The target is the bacterial TnpV protein: MNTLTQYGRMAEKHWREHCPKMVRELKRKGILHQMLLEAEQKTKDEMATLRLELMKQGKTAQQAHDQAWEMVREKYILLPPEA

The starting nanobody, numbered sequentially along its chain, is: EVQLLESGGGEVQPGGSLRLSCAASGFTVSSAILSWYRQAPGKQREWVSTITRSGRPVYAESVKGRFTISRDNAKNTLYLQMSSLRAEDTAVYYCAAFVPPPGGTIRERAKGEVYWGQGTLVTVKP

The two are predicted to dock like this:
């Protein structure tokens, strides 16, 4: 059974499609799942913090979510494609 | 120098319990991703369980509900509590530590080293 939630599944799809060399290395080391779990947890934590900050500035919950996602998504989940 | 030393293996009847330990030196267990793997005779090494740096445990489907991974940061030790043991759990059990470089991008952390112990044998008698 897959233990990843939405962010972790998103990262796995993106990493496999756009970061295949990294995925191969992480699989060889046996740590791909563990790195996905960490990326997921860091994303959840930063999204929570940013959403609260943005709502304090007057954003709606939806606006805060969308803007926080734009700020966070490339750090851990939607990594730039490999060269 | 990083070292991982497993202990606690032995023979047990089906349905029995064992607790494996992995004493770490040369790094702090809270800074690492810690895992248990096992290798049965004639088979490839398979992942059993991982505990993340934040302490979140994850399990292979074949061991969920029967095995519990934990760590003791003060003793710098990783544990695997095994219960309801079955013949298919017979294997050499290895602890592994992935110690990513401090900070950095996901790609930079992916280059970190994986360290392995020498293993401890668990035999579940038929």

All structures and binding effects described here are model predictions, not experimental findings.

What happens when R56Y and V58A are made together in the binder's CDR2 loop? Predicted binding is improved, and this variant becomes the incumbent, the design on which further changes are made. R56 forms a salt bridge with target E40 but also lies near the positive K44, whereas the neutral tyrosine rests against target Q41. The smaller A58 keeps target L37 and gives up T3, and binder S35 loses a hydrogen bond to target Q34. Relief of charge repulsion may help, though neither change is tested alone.

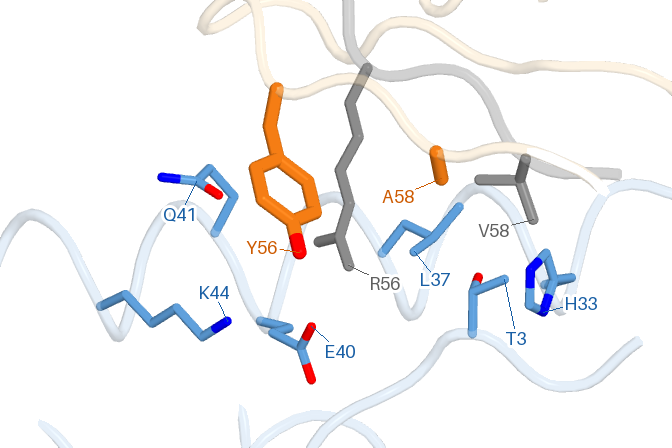
R56Y and V58A are shown with old side chains in gray, new ones in orange, and target residues including T3, L37, E40, Q41 and K44 in blue. These views use one predicted model apiece and draw its polar contacts as dashes; the text goes by what most predictions agree on, which may be fewer bonds.

How does I33T, in CDR1, compare with the incumbent? It ranks lower. Isoleucine lies against both Q34 and E38 of a target helix, while threonine reaches only Q34. Binder S35 regains its hydrogen bond, but binder R107 loses contact with target M22. The larger nonpolar side chain probably does a better job of covering the carbon-rich stems of these polar helix residues.

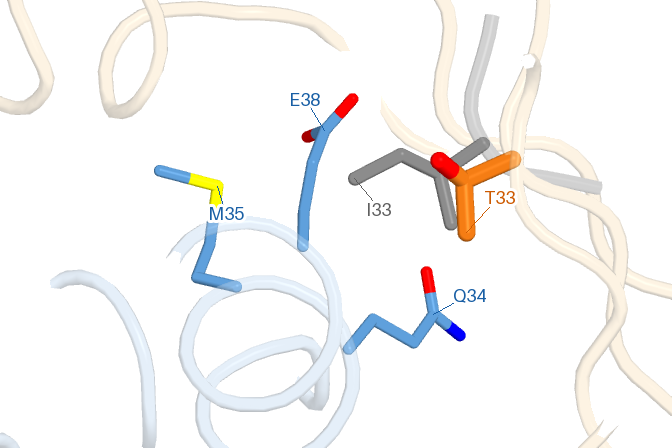
I33T is shown beside target Q34, M35 and E38.

What comes of pairing Y59R in CDR2 with I106D in CDR3? Predicted binding is reduced. Position 59 only grazes target T3 with either side chain. I106, however, nestles among target W15, M22, Y76 and L79, and aspartate retains only L79; binder A110 also loses target M22. The likely cost is placing a charge, which prefers water, in a hydrophobic pocket.

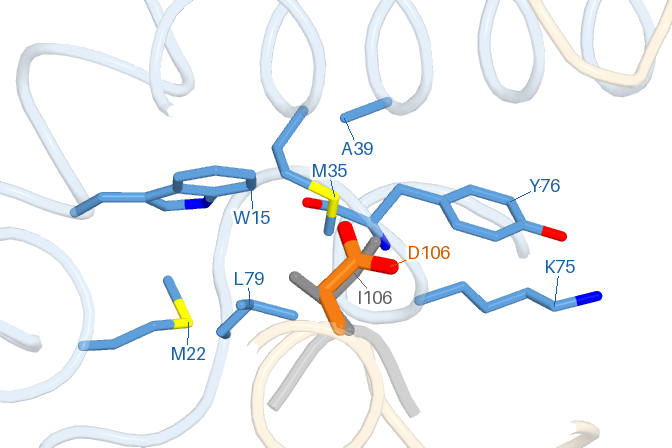
I106D is shown among target residues including W15, M22, Y76 and L79.

And if Y59E is combined with F98M in CDR3? The variant ranks far lower. In the incumbent, F98 sits against target I31 and M35, and Y59 lies at the margin near target T3. The variant cannot be placed reliably on the target, so there are no new contacts to explain the result or to divide the blame.

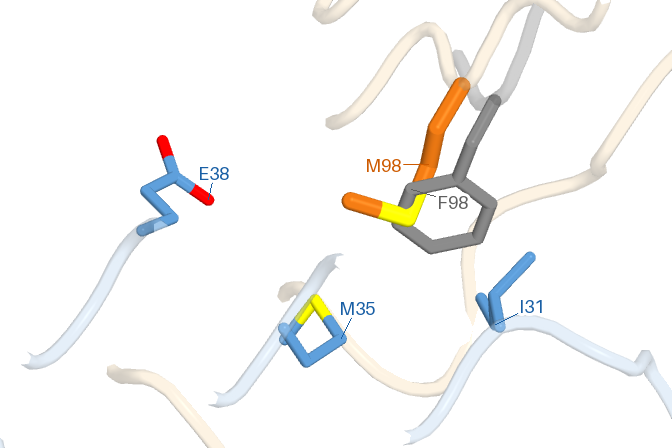
F98M is shown with target I31, M35 and E38.

How do S35I in CDR1 and R109K in CDR3 fare? The pair is computed to be favorable, and both changes carry forward. Serine hardly reaches target Q34, while isoleucine settles against it. R109 sits close to the like-charged target K42, and the lysine replacing it makes no lasting contact. Closer packing, less repulsion or both could account for the gain.

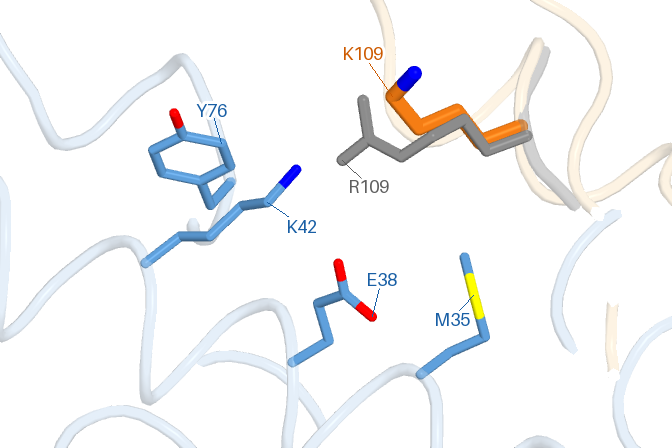
R109K is shown near target M35, E38, K42 and Y76.

What is the effect of Y56R together with R107F in CDR3? Predicted binding is reduced. Y56 touches target Q41 and hydrogen-bonds to D45, whereas arginine bonds to Q41 and loses D45. R107 touches target M22 and hydrogen-bonds to the backbone of P80. Phenylalanine spreads over target C19, M22, L79, P80 and E82 but cannot make that bond. Binder T52 also loses target E38. The wider contact may not repay the lost polar interactions.

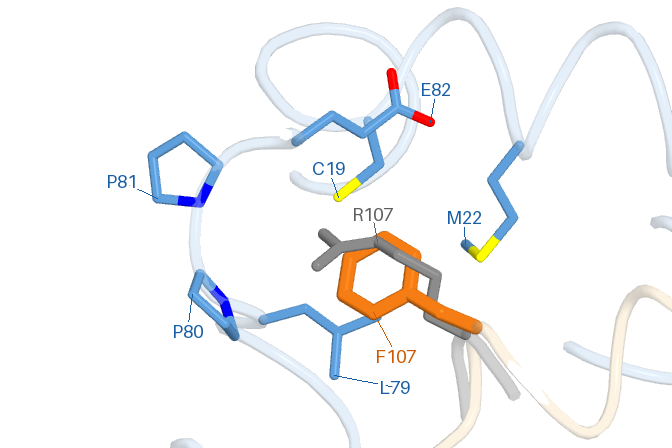
R107F is shown with target C19, M22, L79, P80, P81 and E82.

What if R107F is paired with T52H in CDR2? This is computed to be strongly unfavorable. The changes replace a small threonine lying against target E38 and the arginine that bonds to target P80. No trustworthy bound arrangement emerges, so what the new rings would touch is unknown. Both variants containing F107 rank lower, which casts suspicion on it without isolating it.

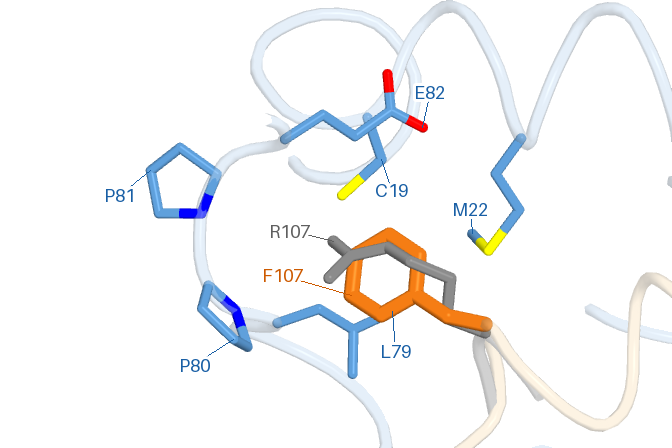
R107F is shown beside target C19, M22 and the loop from L79 to E82.

Where does a variant with I33R and F98W rank? It falls below the incumbent. R33 keeps the contacts with target Q34 and E38 and adds a salt bridge to E38, while W98 keeps target I31 and M35 and also reaches E38. Further gains include a salt bridge from binder K109 to the same glutamate. Yet binder T52, Y56 and A58 lose their packing with target E38, Q41 and L37, respectively. The bulkier residues may shift CDR2 away from its seat on the helix.

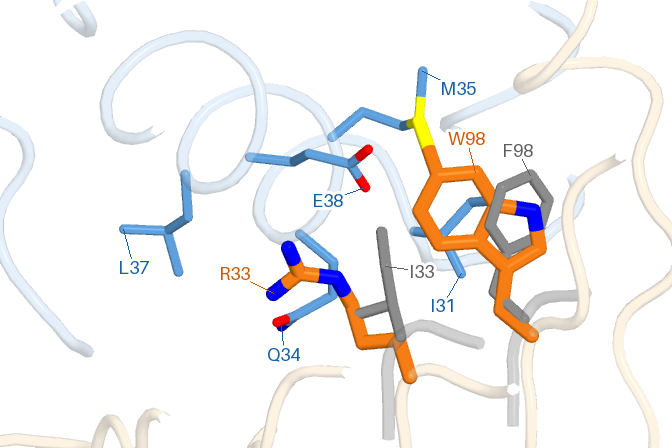
F98W and I33R are shown with target I31, Q34, M35, L37 and E38.

What do T52H and I106F do together? They are computed to be unfavorable. H52 extends from target E38 to Q34 and L37. F106 keeps target W15, Y76 and L79 and gains M35, E38 and A39, but leaves M22. Elsewhere, new polar contacts appear, while binder I33 loses target E38 and binder A58 loses target L37. Larger side chains touch more residues here, but possibly at the expense of the overall fit.

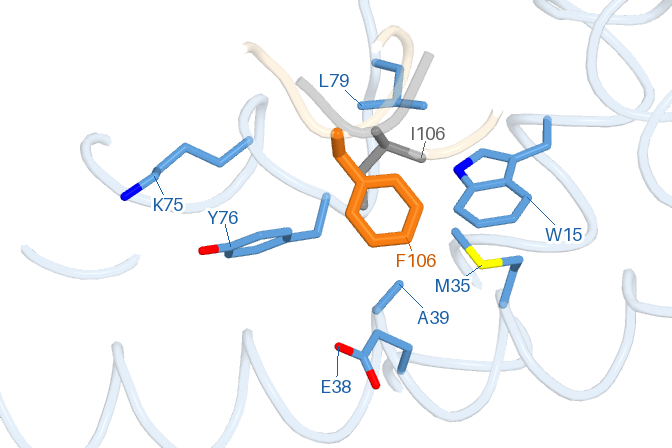
I106F is shown among target residues including W15, M35, E38, A39, Y76 and L79.

How does the design respond to I35Y with I106V? Predicted binding is greatly reduced. Y35 keeps target Q34 and adds I31, V106 touches the same pocket residues as isoleucine, and binder A58 moves from target L37 to N2. These contacts do not explain so large a drop. Tyrosine might crowd its site, or valine might underfill the pocket.

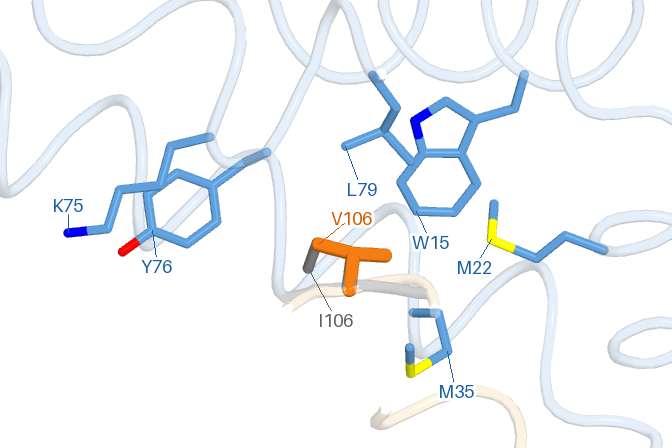
I106V is shown with target residues including W15, M22, Y76 and L79.

What follows from K109L and V114Q, both in CDR3? The variant ranks lower. Leucine finds target M35, where lysine has no stable partner. V114, though, lies against target K29 and I31, and glutamine only skims them. Binder I106 gains target A39, while binder R107 loses target M22. Losing the small nonpolar contact at 114 plausibly outweighs the gains, but the leucine could also contribute to the drop.

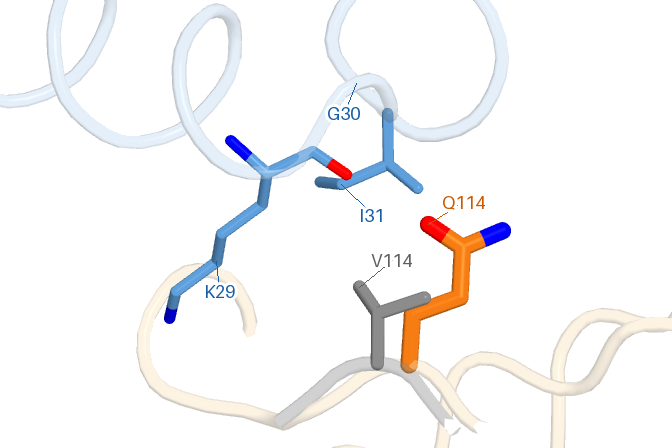
V114Q is shown next to target K29, G30 and I31.

What does Y59L do by itself? Predicted binding is essentially unchanged, and the incumbent stays. Tyrosine and leucine both make only glancing contact with target T3, so the aromatic ring appears to contribute little to the interface.

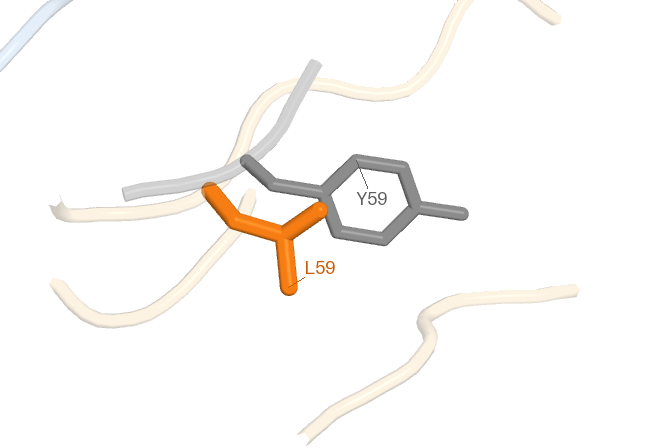
Y59L is shown with no target residue near enough to draw.

How about T50I in CDR2 with A110L in CDR3? This variant ranks far below the incumbent. T50 lies against target Q34, while A110 fits against target M22 and L26 and hydrogen-bonds through its backbone to K29. Both sites may lack room for larger residues, but the predicted complex is too uncertain to show whether they do.

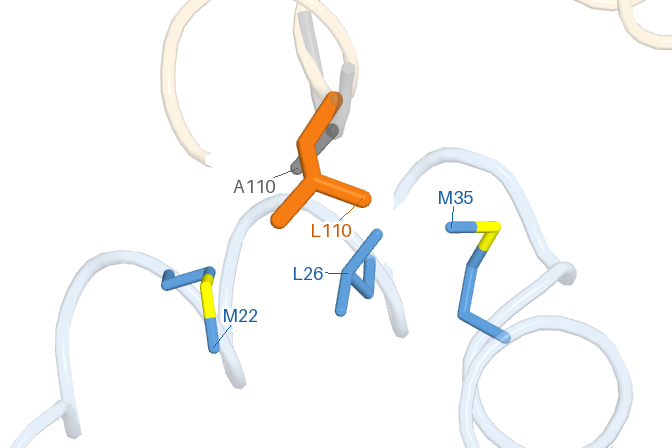
A110L is shown with target M22, L26 and M35.

What is the result of K109Q alone? Predicted binding is improved, and the change joins the incumbent. Neither side chain holds a persistent contact with the target, so direct contacts do not explain the gain. Since the earlier arginine here sits near target K42, a reasonable inference is that removing the positive charge eases a longer-range repulsion.

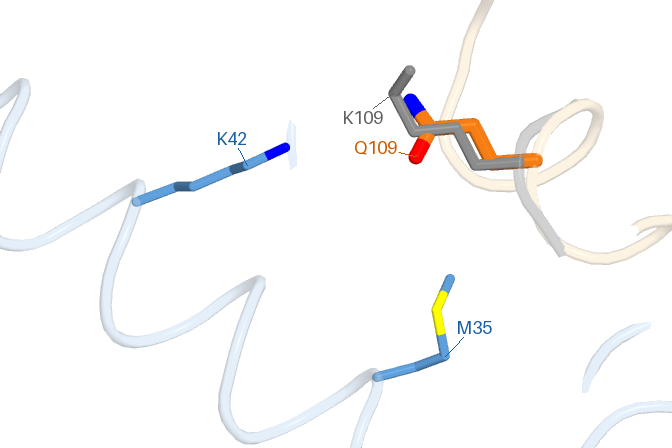
K109Q is shown near target M35 and K42.

How do the aromatic exchanges Y56F and F98Y turn out? The variant ranks higher, and both are kept. Without its hydroxyl, the ring at 56 contacts target L37 as well as Q41. Y98 gains a hydroxyl and keeps target I31 and M35. Binder T52 picks up target L37 as A58 loses it, and binder K111 loses a backbone hydrogen bond to target K29. Better nonpolar coverage of L37 may help, although either change could be responsible.

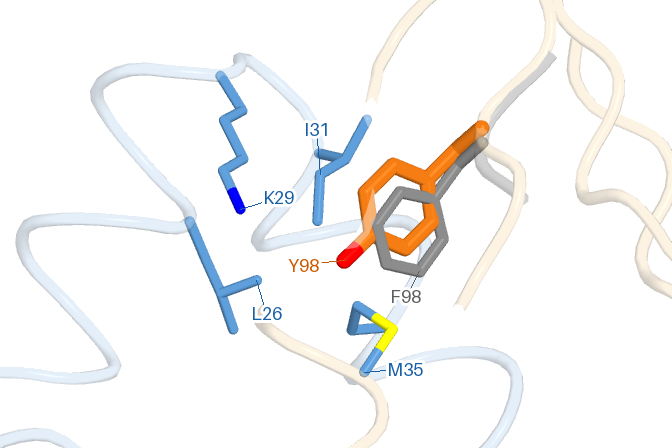
F98Y is shown with target L26, K29, I31 and M35.

What happens with T50Y and I106L? The combination is computed to be strongly unfavorable. Y50 keeps target Q34 and adds a hydrogen bond to H33, but binder I35 loses Q34, and binder T52 and F56 both lose target L37. L106 keeps target W15 and L79 while trading M22 and Y76 for M35. The tyrosine may wedge its neighbors off the helix, and leucine's different branching may suit the pocket less well.

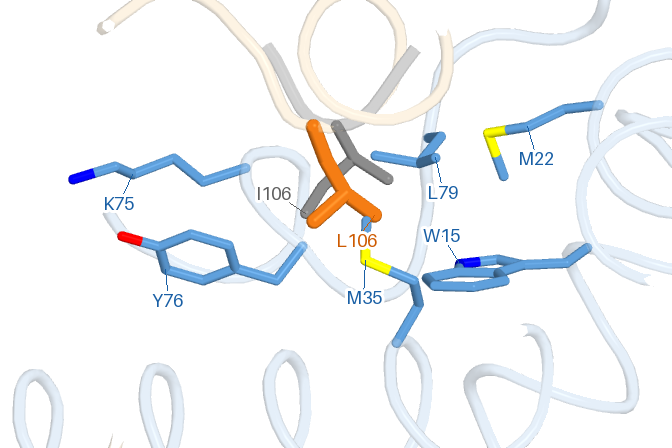
I106L is shown among target residues including W15, M22, M35, Y76 and L79.

How does Y59R fare on its own? It ranks about level with the incumbent and is not adopted. Arginine, like tyrosine, scarcely meets target T3. This tolerance suggests that I106D is the costly member of the earlier pairing with Y59R, although the surrounding design has since changed.

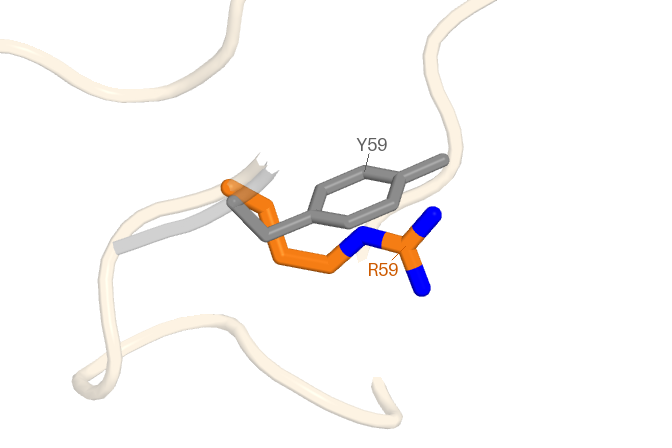
Y59R is shown without target residues, as none is close enough to draw.

The best design overall carries S35I, R56F, V58A, F98Y and R109Q relative to the start. It ranks far higher than the starting nanobody, and its interface is predicted with confidence.

Its sequence is: EVQLLESGGGEVQPGGSLRLSCAASGFTVSSAILIWYRQAPGKQREWVSTITRSGFPAYAESVKGRFTISRDNAKNTLYLQMSSLRAEDTAVYYCAAYVPPPGGTIREQAKGEVYWGQGTLVTVKP

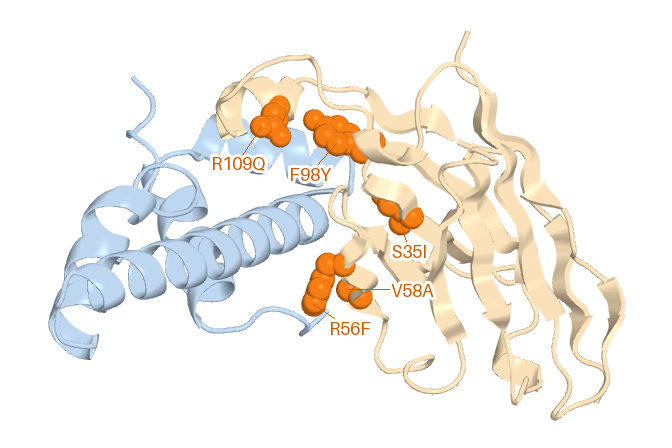
The final complex is shown with the target in pale blue, the binder in pale orange, and side chains that differ from the start as orange spheres.

The predictions favor a binder that fits closely against two neighboring surfaces of TnpV. One is the hydrophobic pocket of target W15, M22, Y76 and L79, where isoleucine is the preferred occupant at binder position 106. Variants with aspartate, phenylalanine, valine or leucine all rank lower, though each carries a second change. Around it, the favored designs keep R107 for its hydrogen bond to the target P80 backbone, a small A110 against target M22 and L26, and backbone bonds from A110 and G112 to target K29.

The other surface is the target helix from I31 to Q41. Here the predictions favor isoleucines at binder positions 33 and 35, compact threonines at 50 and 52, an uncharged aromatic ring at 56 over target L37 and Q41, and tyrosine or phenylalanine at 98 over target I31 and M35. Binder R53 supplies a salt bridge to target E38, while framework Y37 bonds to the backbone of target G30 and framework W47 rests on target M1 and T3.

Neutral glutamine is favored over lysine at binder position 109, near target K42, and position 59 tolerates leucine or arginine. The predictions argue against putting charge in the hydrophobic pocket, swapping I33 for a smaller polar residue, or adding bulk at binder positions 50, 52 and 110, where any new contact may come at the cost of the surrounding fit.